A tryptophan, in a patch of β-strands shared with tyrosines and an arginine, is the most distinctive residue of this site on a jacalin-like lectin domain protein from unclassified Methanothrix. The binder is an 81-residue minibinder. All structures and binding changes here come from computer prediction rather than laboratory measurement.

Target sequence: MARRLLRALMALIFLLQLTGSGLGDSAQTYRLGPSGGFGGSHFMDDPIPAGAHISKVVIHAGDYIDSIQLVYETADHAQIPLNRHGGTGGGVYEFVLGEGESIREIRGRCGDVVDSIQIATASTTSPAYGGPGGSREFVYQIPPGLELVGLWGQSGELLDALGIVLRPK

Starting binder: MLSSKEIIAFAIKLLPYGFEEALKELDVDVEEEESKKLKIKAGDLTIIYKKNSDNEVEVQILDKDGKIKQHFNVIRDKPKQ

Computed backbone of the complex, before any changes:
């Protein structure tokens, strides 16, 4: 069973890569989510430019997630912040990606808002930011062949709901 | 047991394909299949895929008691013209 499921996943991933790369539409994006509540206002990052990479995630958090912000690095090593989604309450935390690292998982808990977020690369897992609440979870493990290029969701004084924006590598 | 990345990858496959085409290469326990809804048993979890359109699949993951553990959409955005 596990070997057949793995083979089926590998075939699915291969097919996805062919359909995404074979027709030359590198701008095709996928949104996962959002997870959380319906308060606040809609947001969506523009996907980061080709050749750029996410270098840091900035999180404001206390008992909940107050805000989340991606920062990307250009080929020329400039650090470009995307919009902060949510308020400036709580403490400030940074998850800094090393050279060649990419985000492979964003997970947490949610309800009417996003209560907690934890971020992982292939080699590193962040602390869980935020508090222990939330009746539901979200677990966004990014399939091979896709990369994180932005966030979307709902926000106001807090991060009400969180999703991710993916693009073929 | 299906991982989160496998659940997400399958939802992405469902965007251009119907359930029958997408299932041809998978060995999963299908509990229920309707024209727009697919219910899969994965260990103690139940995964429900609902194809809302050619560009949107809704995913629910239920625990053994039927309580929603996760609920999210997978949306294919068209490139800007």
């Amino acid at each position: 069973m596990a070997r057949r499921l793995l083979r089926a996943l590998m075939a699915l991933i291969f097919l996805l890569q062919l359909t995404g790369s074979g027709l030359g539409d590198s701008a095709q994006t996928y949104r996962l989510g959002p997870s959380g509540g319906f308060g606040g206002s809609h947001f969506m990052d523009d996907p980061i430019p080709a050749g750029a990479h996410i270098s840091k995630v900035v999180i404001h958090a206390g008992d909940y997630i107050d805000s989340i912000q991606l920062v990307y690095e250009t080929a020329d090593h400039a650090q470009i912040p995307l919009n902060r989604h949510g308020g400036t309450g709580g403490g400030v935390y940074e998850f800094v990606l090393g050279e060649g690292e990419s985000i492979r998982e964003i997970r947490g808990r949610c309800g009417d808002v996003v209560d907690s977020i934890q971020i992982a690369t292939a080699s590193t897992t962040s602390p869980a930011y935020g508090g222990p609440g939330g009746s539901r979870e979200f677990v966004y493990q990014i399939p091979p062949g896709l990369e994180l290029v932005g966030l979307w969701g709902q926000s106001g004084e807090l991060l009400d709901a969180l999703g991710i924006v993916l693009r073929p590598k | 047991m299906l991982s989160s990345k496998e659940i997400i990858a399958f939802a992405i496959k469902l965007l251009p394909y119907g359930f029958e085409e997408a299932l041809k290469e998978l060995d999963v326990d299908v509990e229920e299949e309707e024209s727009k809804k697919l219910k899969i048993k994965a260990g103690d979890l139940t995964i429900i895929y609902k194809k809302n359109s050619d560009n949107e699949v809704e995913v629910q993951i239920l625990d053994k008691d039927g309580k929603i553990k996760q609920h999210f959409n997978v949306i294919r955005d068209k490139p800007k013209q």

At the start, the binder's first helix lies against target Tyr30, Leu32 and the stretch from Val139 to Pro143. Its fifth strand pairs with the target backbone at Arg31 and Gly33, and binder Ile75 touches that tryptophan, Trp152. Each mutant is built on the best design so far and compared with it.

## Mutant 1

What does p.Ser4Val + p.Asn73Pro do? Predicted affinity is much lower. In the helix, Val4 still rests on target Val139 and Gln141, but lacks the hydroxyl that bonded to their backbone. In the strand, Pro73 keeps a backbone bond to target Gly33 and trades asparagine's side-chain bond for packing. Binder Lys69 also loses target Glu137. Neither mutation can be blamed individually.

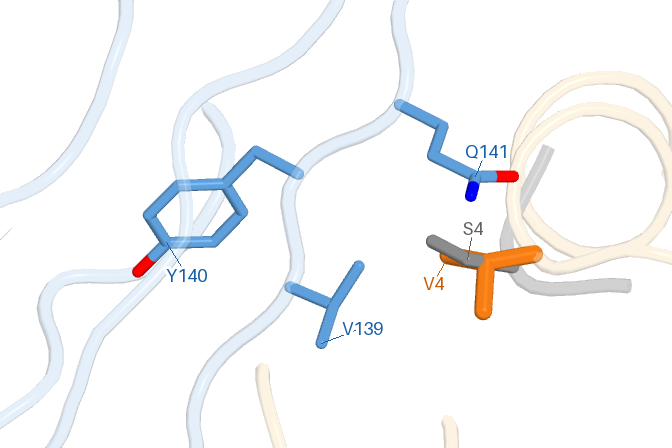
Close-up of p.Ser4Val by target Val139, Tyr140 and Gln141, with the old side chain gray, the new one orange and target residues blue. These views use one predicted model apiece and draw its polar contacts as dashes; some don't hold up in repeat predictions, and the text doesn't count them.

## Mutant 2

How does p.Met1Ile + p.Ile8Val + p.Lys69Leu + p.Phe72Met fare? It is predicted to destabilize the complex greatly. The shorter Val8 and the nonaromatic Met72 both lose target Tyr140, while uncharged Leu69 gives up the salt bridge and backbone bond to target Glu137. Binder position 1 has no steady contact either way. Thinner packing may contribute to the drop.

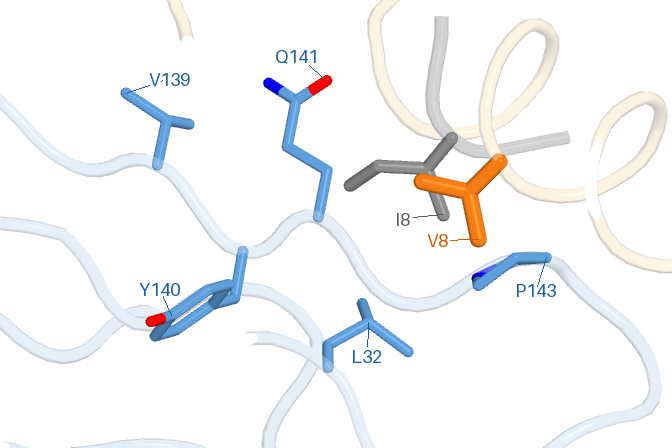
Close-up of p.Ile8Val with target Leu32, Tyr140 and Pro143.

## Mutant 3

What follows from p.Phe10Trp + p.Tyr17Phe in the first helix? Predicted affinity falls sharply, and the binder adopts a different pose. Phe10 lay against target Leu12, whereas the larger Trp10 meets target Leu23. Binder position 17 makes no steady contact with or without its hydroxyl. These contacts do little to explain so large a loss.

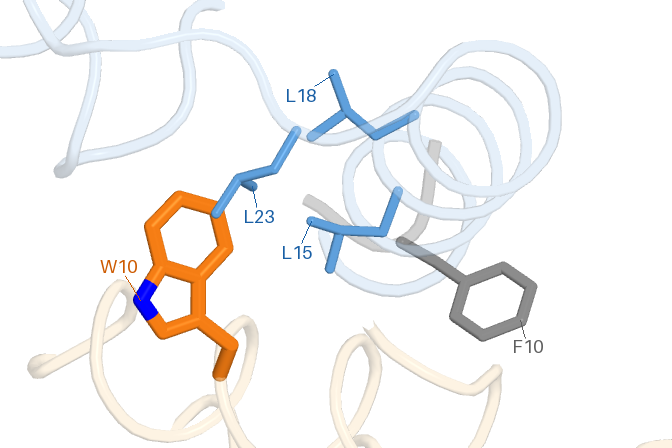
Close-up of p.Phe10Trp with target Leu15, Leu18 and Leu23, the old binder laid onto the new pose.

## Mutant 4

And p.Ser4Val + p.Tyr17Ile + p.Glu25Gln + p.Asn73Pro? Predicted affinity is far lower, and the binder cannot be placed reliably. The polar side chains that bonded to the target backbone at Val139, Gln141 and Gly33 are gone, as in mutant 1. Binder Tyr17 and Glu25 had no steady target partners, and replacing them does not rescue that pair of mutations.

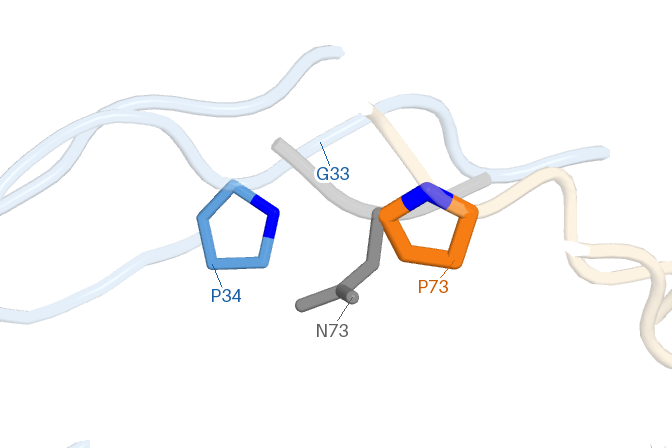
Close-up of p.Asn73Pro with target Gly33 and Pro34.

## Mutant 5

What happens with p.His71Leu + p.Phe72Ala + p.Val74Leu + p.Asp77Tyr? The set is predicted to destabilize the complex severely, leaving the pose uncertain. Along the binder's fifth strand, His71 only grazed the target, Phe72 covered target Gly33 and Tyr140, and Val74 met target Leu32. Just beyond, Asp77 formed a salt bridge with target Arg31. Removing both a ring and that charge plausibly costs a good deal.

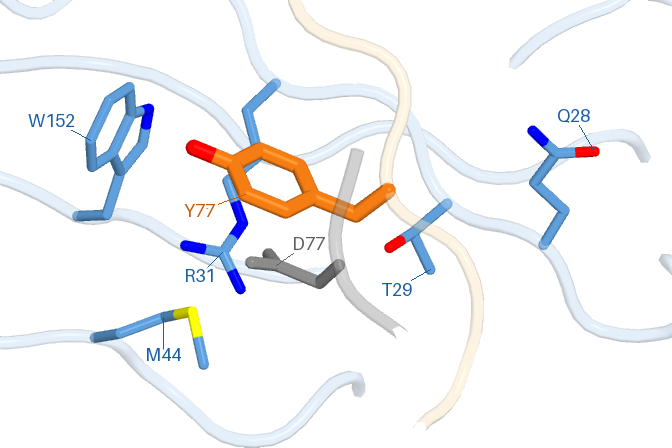
Close-up of p.Asp77Tyr with target Gln28, Thr29, Arg31 and Trp152.

## Mutant 6

Where does p.Ser4Glu + p.Ile75Ser lead? To lower predicted affinity and a shifted pose. Glu4 stays against target Val139 and Gln141 but makes none of serine's hydrogen bonds. Ser75 keeps the backbone pairing with target Arg31 yet no longer reaches target Trp152, whose broad ring probably prefers a larger, nonpolar neighbor. Binder Lys5 also comes near the like-charged target Arg104.

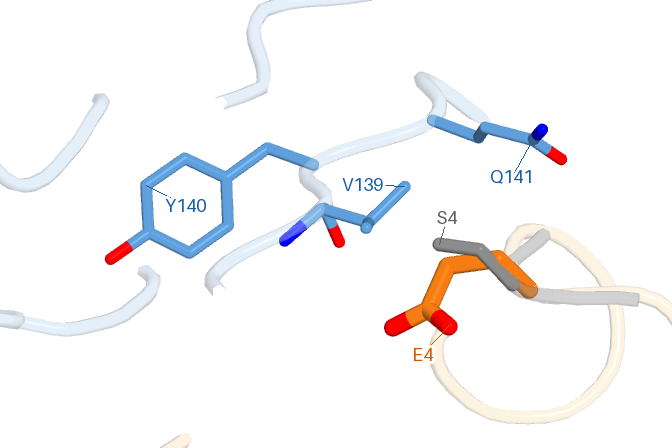
Close-up of p.Ser4Glu with target Val139, Tyr140 and Gln141.

## Mutant 7

What about p.Ile12Gly + p.Leu15His + p.Asn73Thr + p.Asp77Ala? Predicted affinity drops steeply, and no trustworthy pose emerges. Binder Ile12 and Leu15 both lay on target Tyr30; glycine offers no side chain and tends to loosen helices, while histidine is more polar. Thr73 replaces an amide that bonded to target Gly33, and Ala77 cannot pair its side chain with the charge of target Arg31. Any of these could contribute.

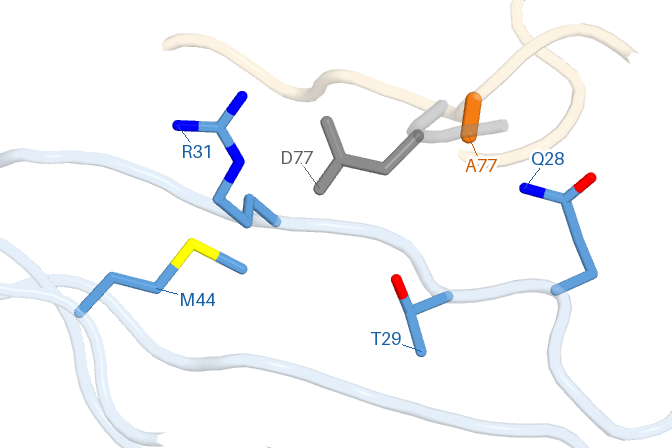
Close-up of p.Asp77Ala with target Gln28, Thr29 and Arg31, the mutant laid onto the earlier design's pose.

## Mutant 8

How does the complex respond to p.Ile8Phe + p.Lys13Pro + p.Glu25Gln + p.Arg76Lys? These mutations are predicted to destabilize it strongly. The pose shifts, Phe8 holds none of isoleucine's contacts with target Leu32, Tyr140 and Pro143, and Pro13 loses target Leu12. Lys76 preserves packing on target Gln28 and Tyr30, and binder position 25 stays clear. A bulky ring and a mid-helix proline may unseat the helix, as binder Ser4 also loses contacts.

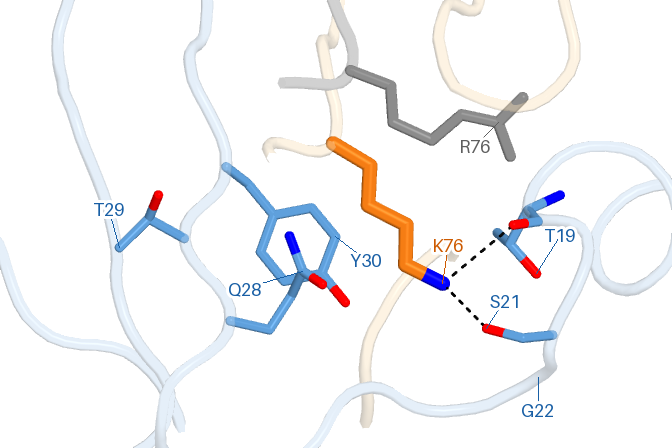
Close-up of p.Arg76Lys with target Gln28, Thr29 and Tyr30.

## Mutant 9

What comes of p.Ser4Val + p.Lys5Ala + p.Leu14Ile + p.Gln70Leu? Predicted affinity is higher, making this the best design so far. Val4 and Ala5 keep their backbone bonds to target Gln141, and Ile14, like the leucine before it, has no steady contact. Leu70 loses glutamine's hydrogen bond but still covers target Glu137, Phe138 and Val139.

Nonpolar side chains around target Val139 may be the benefit, although no mutation is isolated. Val4 and the loss of binder Lys69's bonds to target Glu137 both recur from mutant 1, so neither rules out a gain.

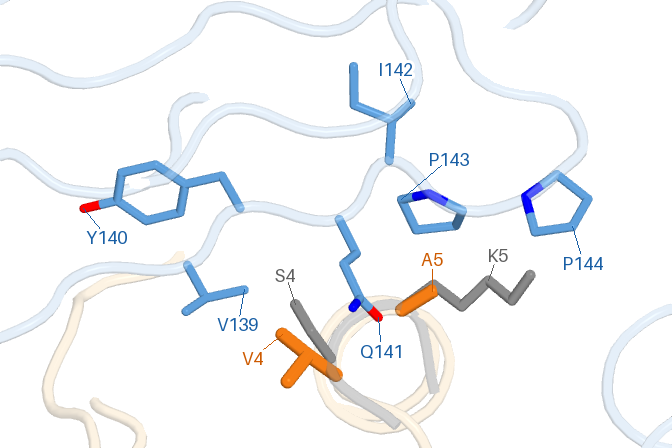
Close-up of p.Ser4Val + p.Lys5Ala with target Val139, Gln141 and Pro143.

## Mutant 10

What is the effect of p.Ala5Lys + p.Asn73Val + p.Ile75Ser + p.Arg76Gln? Predicted affinity is considerably lower. Lys5 and Val73 keep the backbone bonds to target Gln141 and Gly33, respectively. Ser75, however, stops packing against target Arg31 and Trp152, and Gln76 retains target Tyr30 but loses Gln28. As in mutant 6, serine seems a poor partner for the tryptophan.

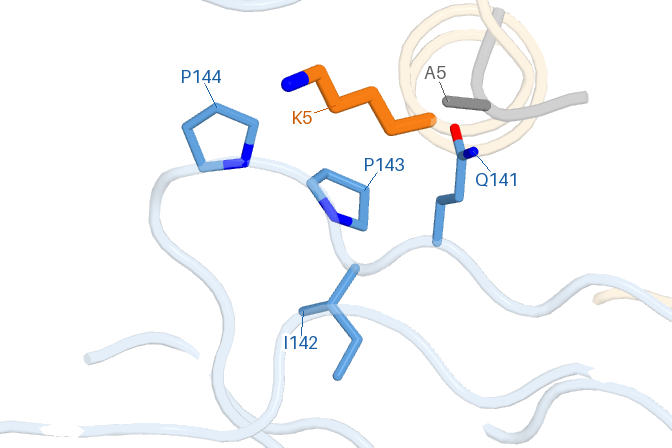
Close-up of p.Ala5Lys with target Gln141, Ile142 and Pro143.

## Mutant 11

How does p.Leu26Glu + p.Phe72Asn + p.Val74Ile + p.Lys80Arg compare? It is predicted to destabilize the complex, with a shift in pose. Asn72 still touches target Tyr140, and Ile74 still meets target Leu32. In the binder's loops, charged Glu26 loses the nonpolar contact with target Leu9, and Arg80 drops lysine's salt bridge to target Asp46. Those losses, or the smaller side chain at binder position 72, could be responsible.

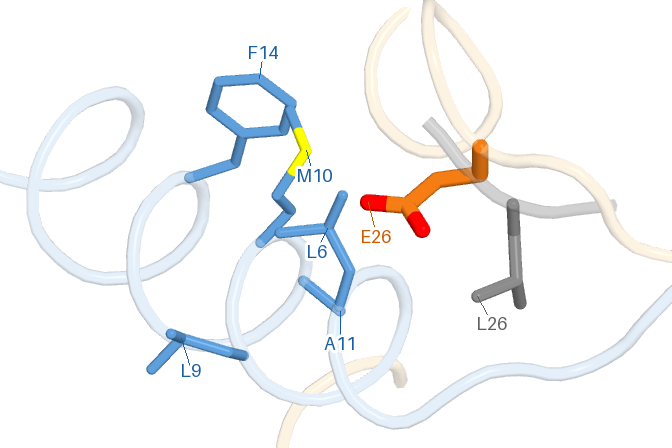
Close-up of p.Leu26Glu with target Leu6, Leu9 and Met10.

## Mutant 12

What does p.Pro16Asn + p.Glu31Leu bring? The pair is predicted to stabilize the complex and is carried forward. Pro16 had no steady contact, but Asn16 hydrogen-bonds to target Tyr30; removing a proline may also ease the helix. Binder position 31, in the first strand, stays off the target. The pose shifts, with binder Leu15 leaving target Tyr30 and binder Phe72 slipping from target Tyr140. The new bond is a plausible, unproven cause.

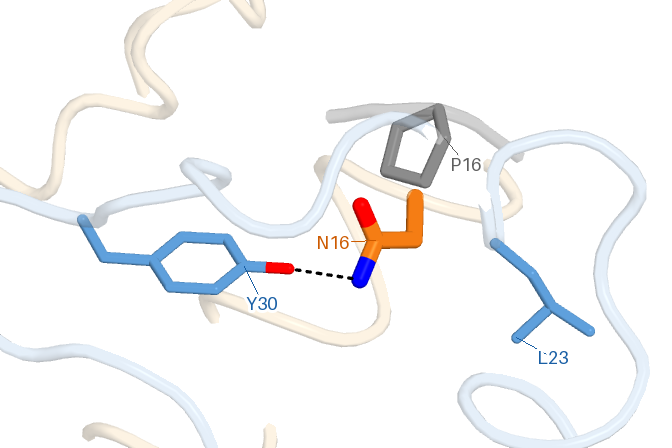
Close-up of p.Pro16Asn with target Leu23 and Tyr30.

## Mutant 13

What results from p.Ala5Ser + p.Asn16Leu + p.Asp27Phe + p.Arg76Thr? Predicted affinity goes down as the pose shifts. Ser5 keeps alanine's contacts. Leu16 exchanges the bond to target Tyr30 for packing on target Leu23, and Phe27 newly touches target Ala8. Thr76 and neighboring binder Asp77 both lose target Gln28. Extra contact with the target's hydrophobic N-terminal stretch apparently fails to compensate.

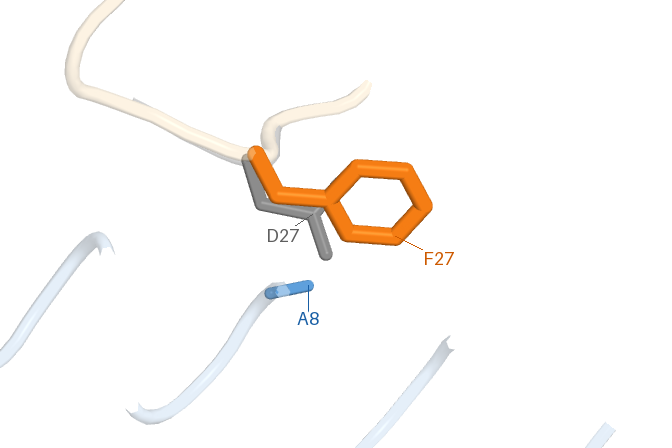
Close-up of p.Asp27Phe with target Ala8, the old binder laid onto the new pose.

## Mutant 14

And p.Ala9Phe + p.Leu70Arg + p.Phe72Asn + p.Pro79Trp? This combination is predicted to destabilize the complex. Phe9 adds target Phe14 to its Pro143 contact, Trp79 trades target Gln28 for Thr29 and Pro47, and binder position 72 remains marginal. Arg70 gains a salt bridge with target Glu137, but loses target Phe138 and approaches target Arg107. Repulsion and poorer packing may outweigh the new bridge.

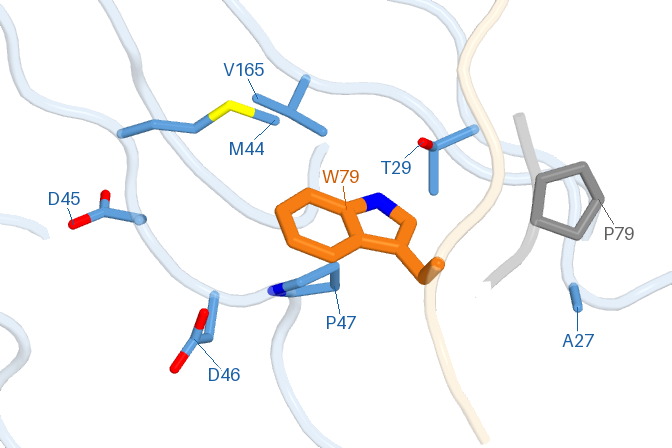
Close-up of p.Pro79Trp with target Thr29 and Pro47, the old binder laid onto the new pose.

## Mutant 15

How does p.Ala5His + p.Ile12Tyr + p.Leu70Met + p.Phe72Ile turn out? Predicted affinity is lower. His5 extends past target Gln141 to Pro143 and Pro144, and Tyr12 reaches target Leu146 as well as Tyr30. Ile72 merely brushes the surface, as phenylalanine did. Met70 keeps target Val139 but loses Glu137 and Phe138, suggesting again that leucine fits this strand better.

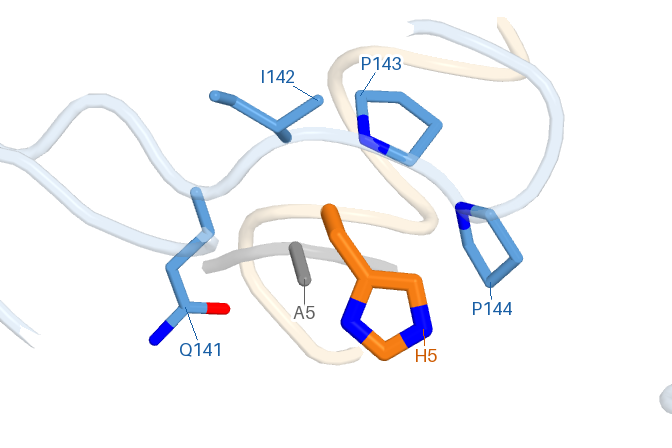
Close-up of p.Ala5His with target Gln141, Pro143 and Pro144.

## Mutant 16

What does p.Glu6Gln + p.Ala9Tyr do in the helix? Predicted affinity is essentially unchanged, so mutant 12 remains the best design so far. In a shifted pose, Gln6 newly touches target Phe14, and Tyr9 adds target Phe14, Leu18 and Leu23 to alanine's contact with Pro143. Once more, reaching the N-terminal stretch brings no evident reward.

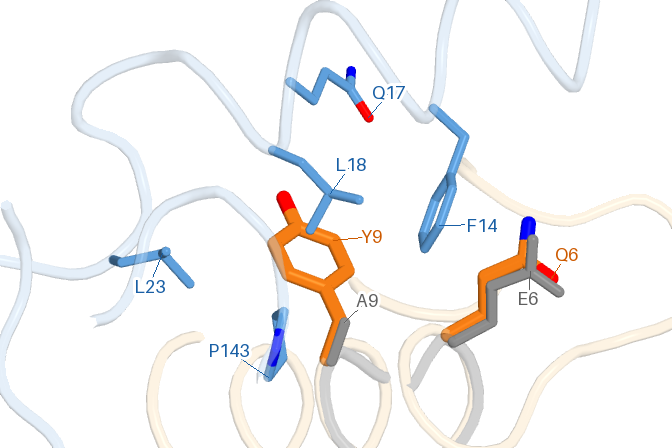
Close-up of p.Glu6Gln + p.Ala9Tyr with target Phe14, Leu18, Leu23 and Pro143, the old binder laid onto the new pose.

## Mutant 17

What follows from p.Leu26Ile + p.Ala42Ser + p.Gln60Ile + p.Asn73Pro? The set is predicted to stabilize the complex and is kept. Binder positions 26, 42 and 60 make no steady target contact before or after. Pro73 retains the backbone bond to target Gly33 and now packs against it, and the shifted pose returns binder Phe72 to target Tyr140.

A glycine leaves room for proline's ring, which may help. Yet Pro73 also appears in mutants 1 and 4, so its value probably depends on the surrounding sequence, and the other mutations could act through the fold.

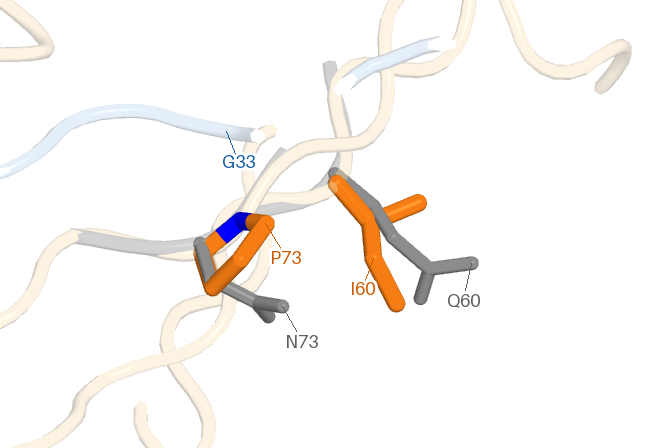
Close-up of p.Gln60Ile + p.Asn73Pro with target Gly33.

## What this target wants

The best design overall is mutant 17, which combines its own mutations with those of mutants 9 and 12. Its predicted affinity is far higher than at the start, and its interface is modelled with confidence.

Final binder: MLSVAEIIAFAIKILNYGFEEALKEIDVDVLEEESKKLKIKSGDLTIIYKKNSDNEVEVIILDKDGKIKLHFPVIRDKPKQ

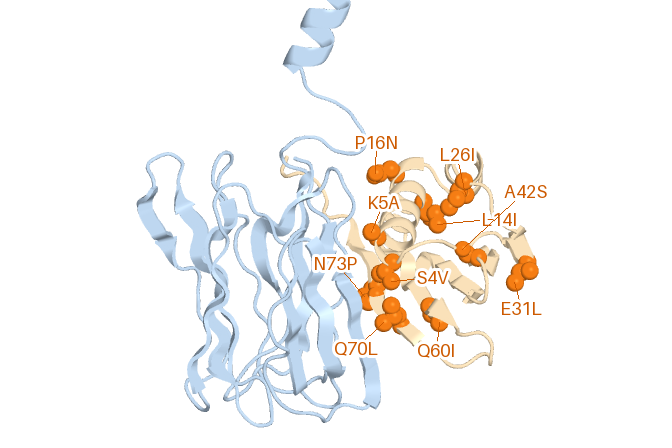
The whole final complex, with the target pale blue, the binder pale orange and side chains that differ from the start as orange spheres.

Since mutations always come in groups, the preferences at single positions are inferences. The predictions favor a binder strand whose backbone pairs with the target at Thr29, Arg31 and Gly33. Along it and the following loop, they favor Leu70 over target Glu137 to Val139, an aromatic Phe72 by target Tyr140, nonpolar Val74 on target Leu32 and Ile75 on target Trp152. A long Arg76 spans target Gln28 and Tyr30, and acidic Asp77 meets target Arg31. Pro73 suits the final sequence, though not every background.

In the helix, they favor compact Val4 and Ala5 at target Gln141, branched Ile8 between target Leu32 and Pro143, and both nonpolar Ile12 and hydrogen-bonding Asn16 at target Tyr30.

They disfavor mutants that put serine at binder position 75, remove the charge at 77, replace Phe72 or Ile8, or add a proline at 13. Bulky side chains that reach the target's N-terminal stretch add contacts without any predicted gain in affinity.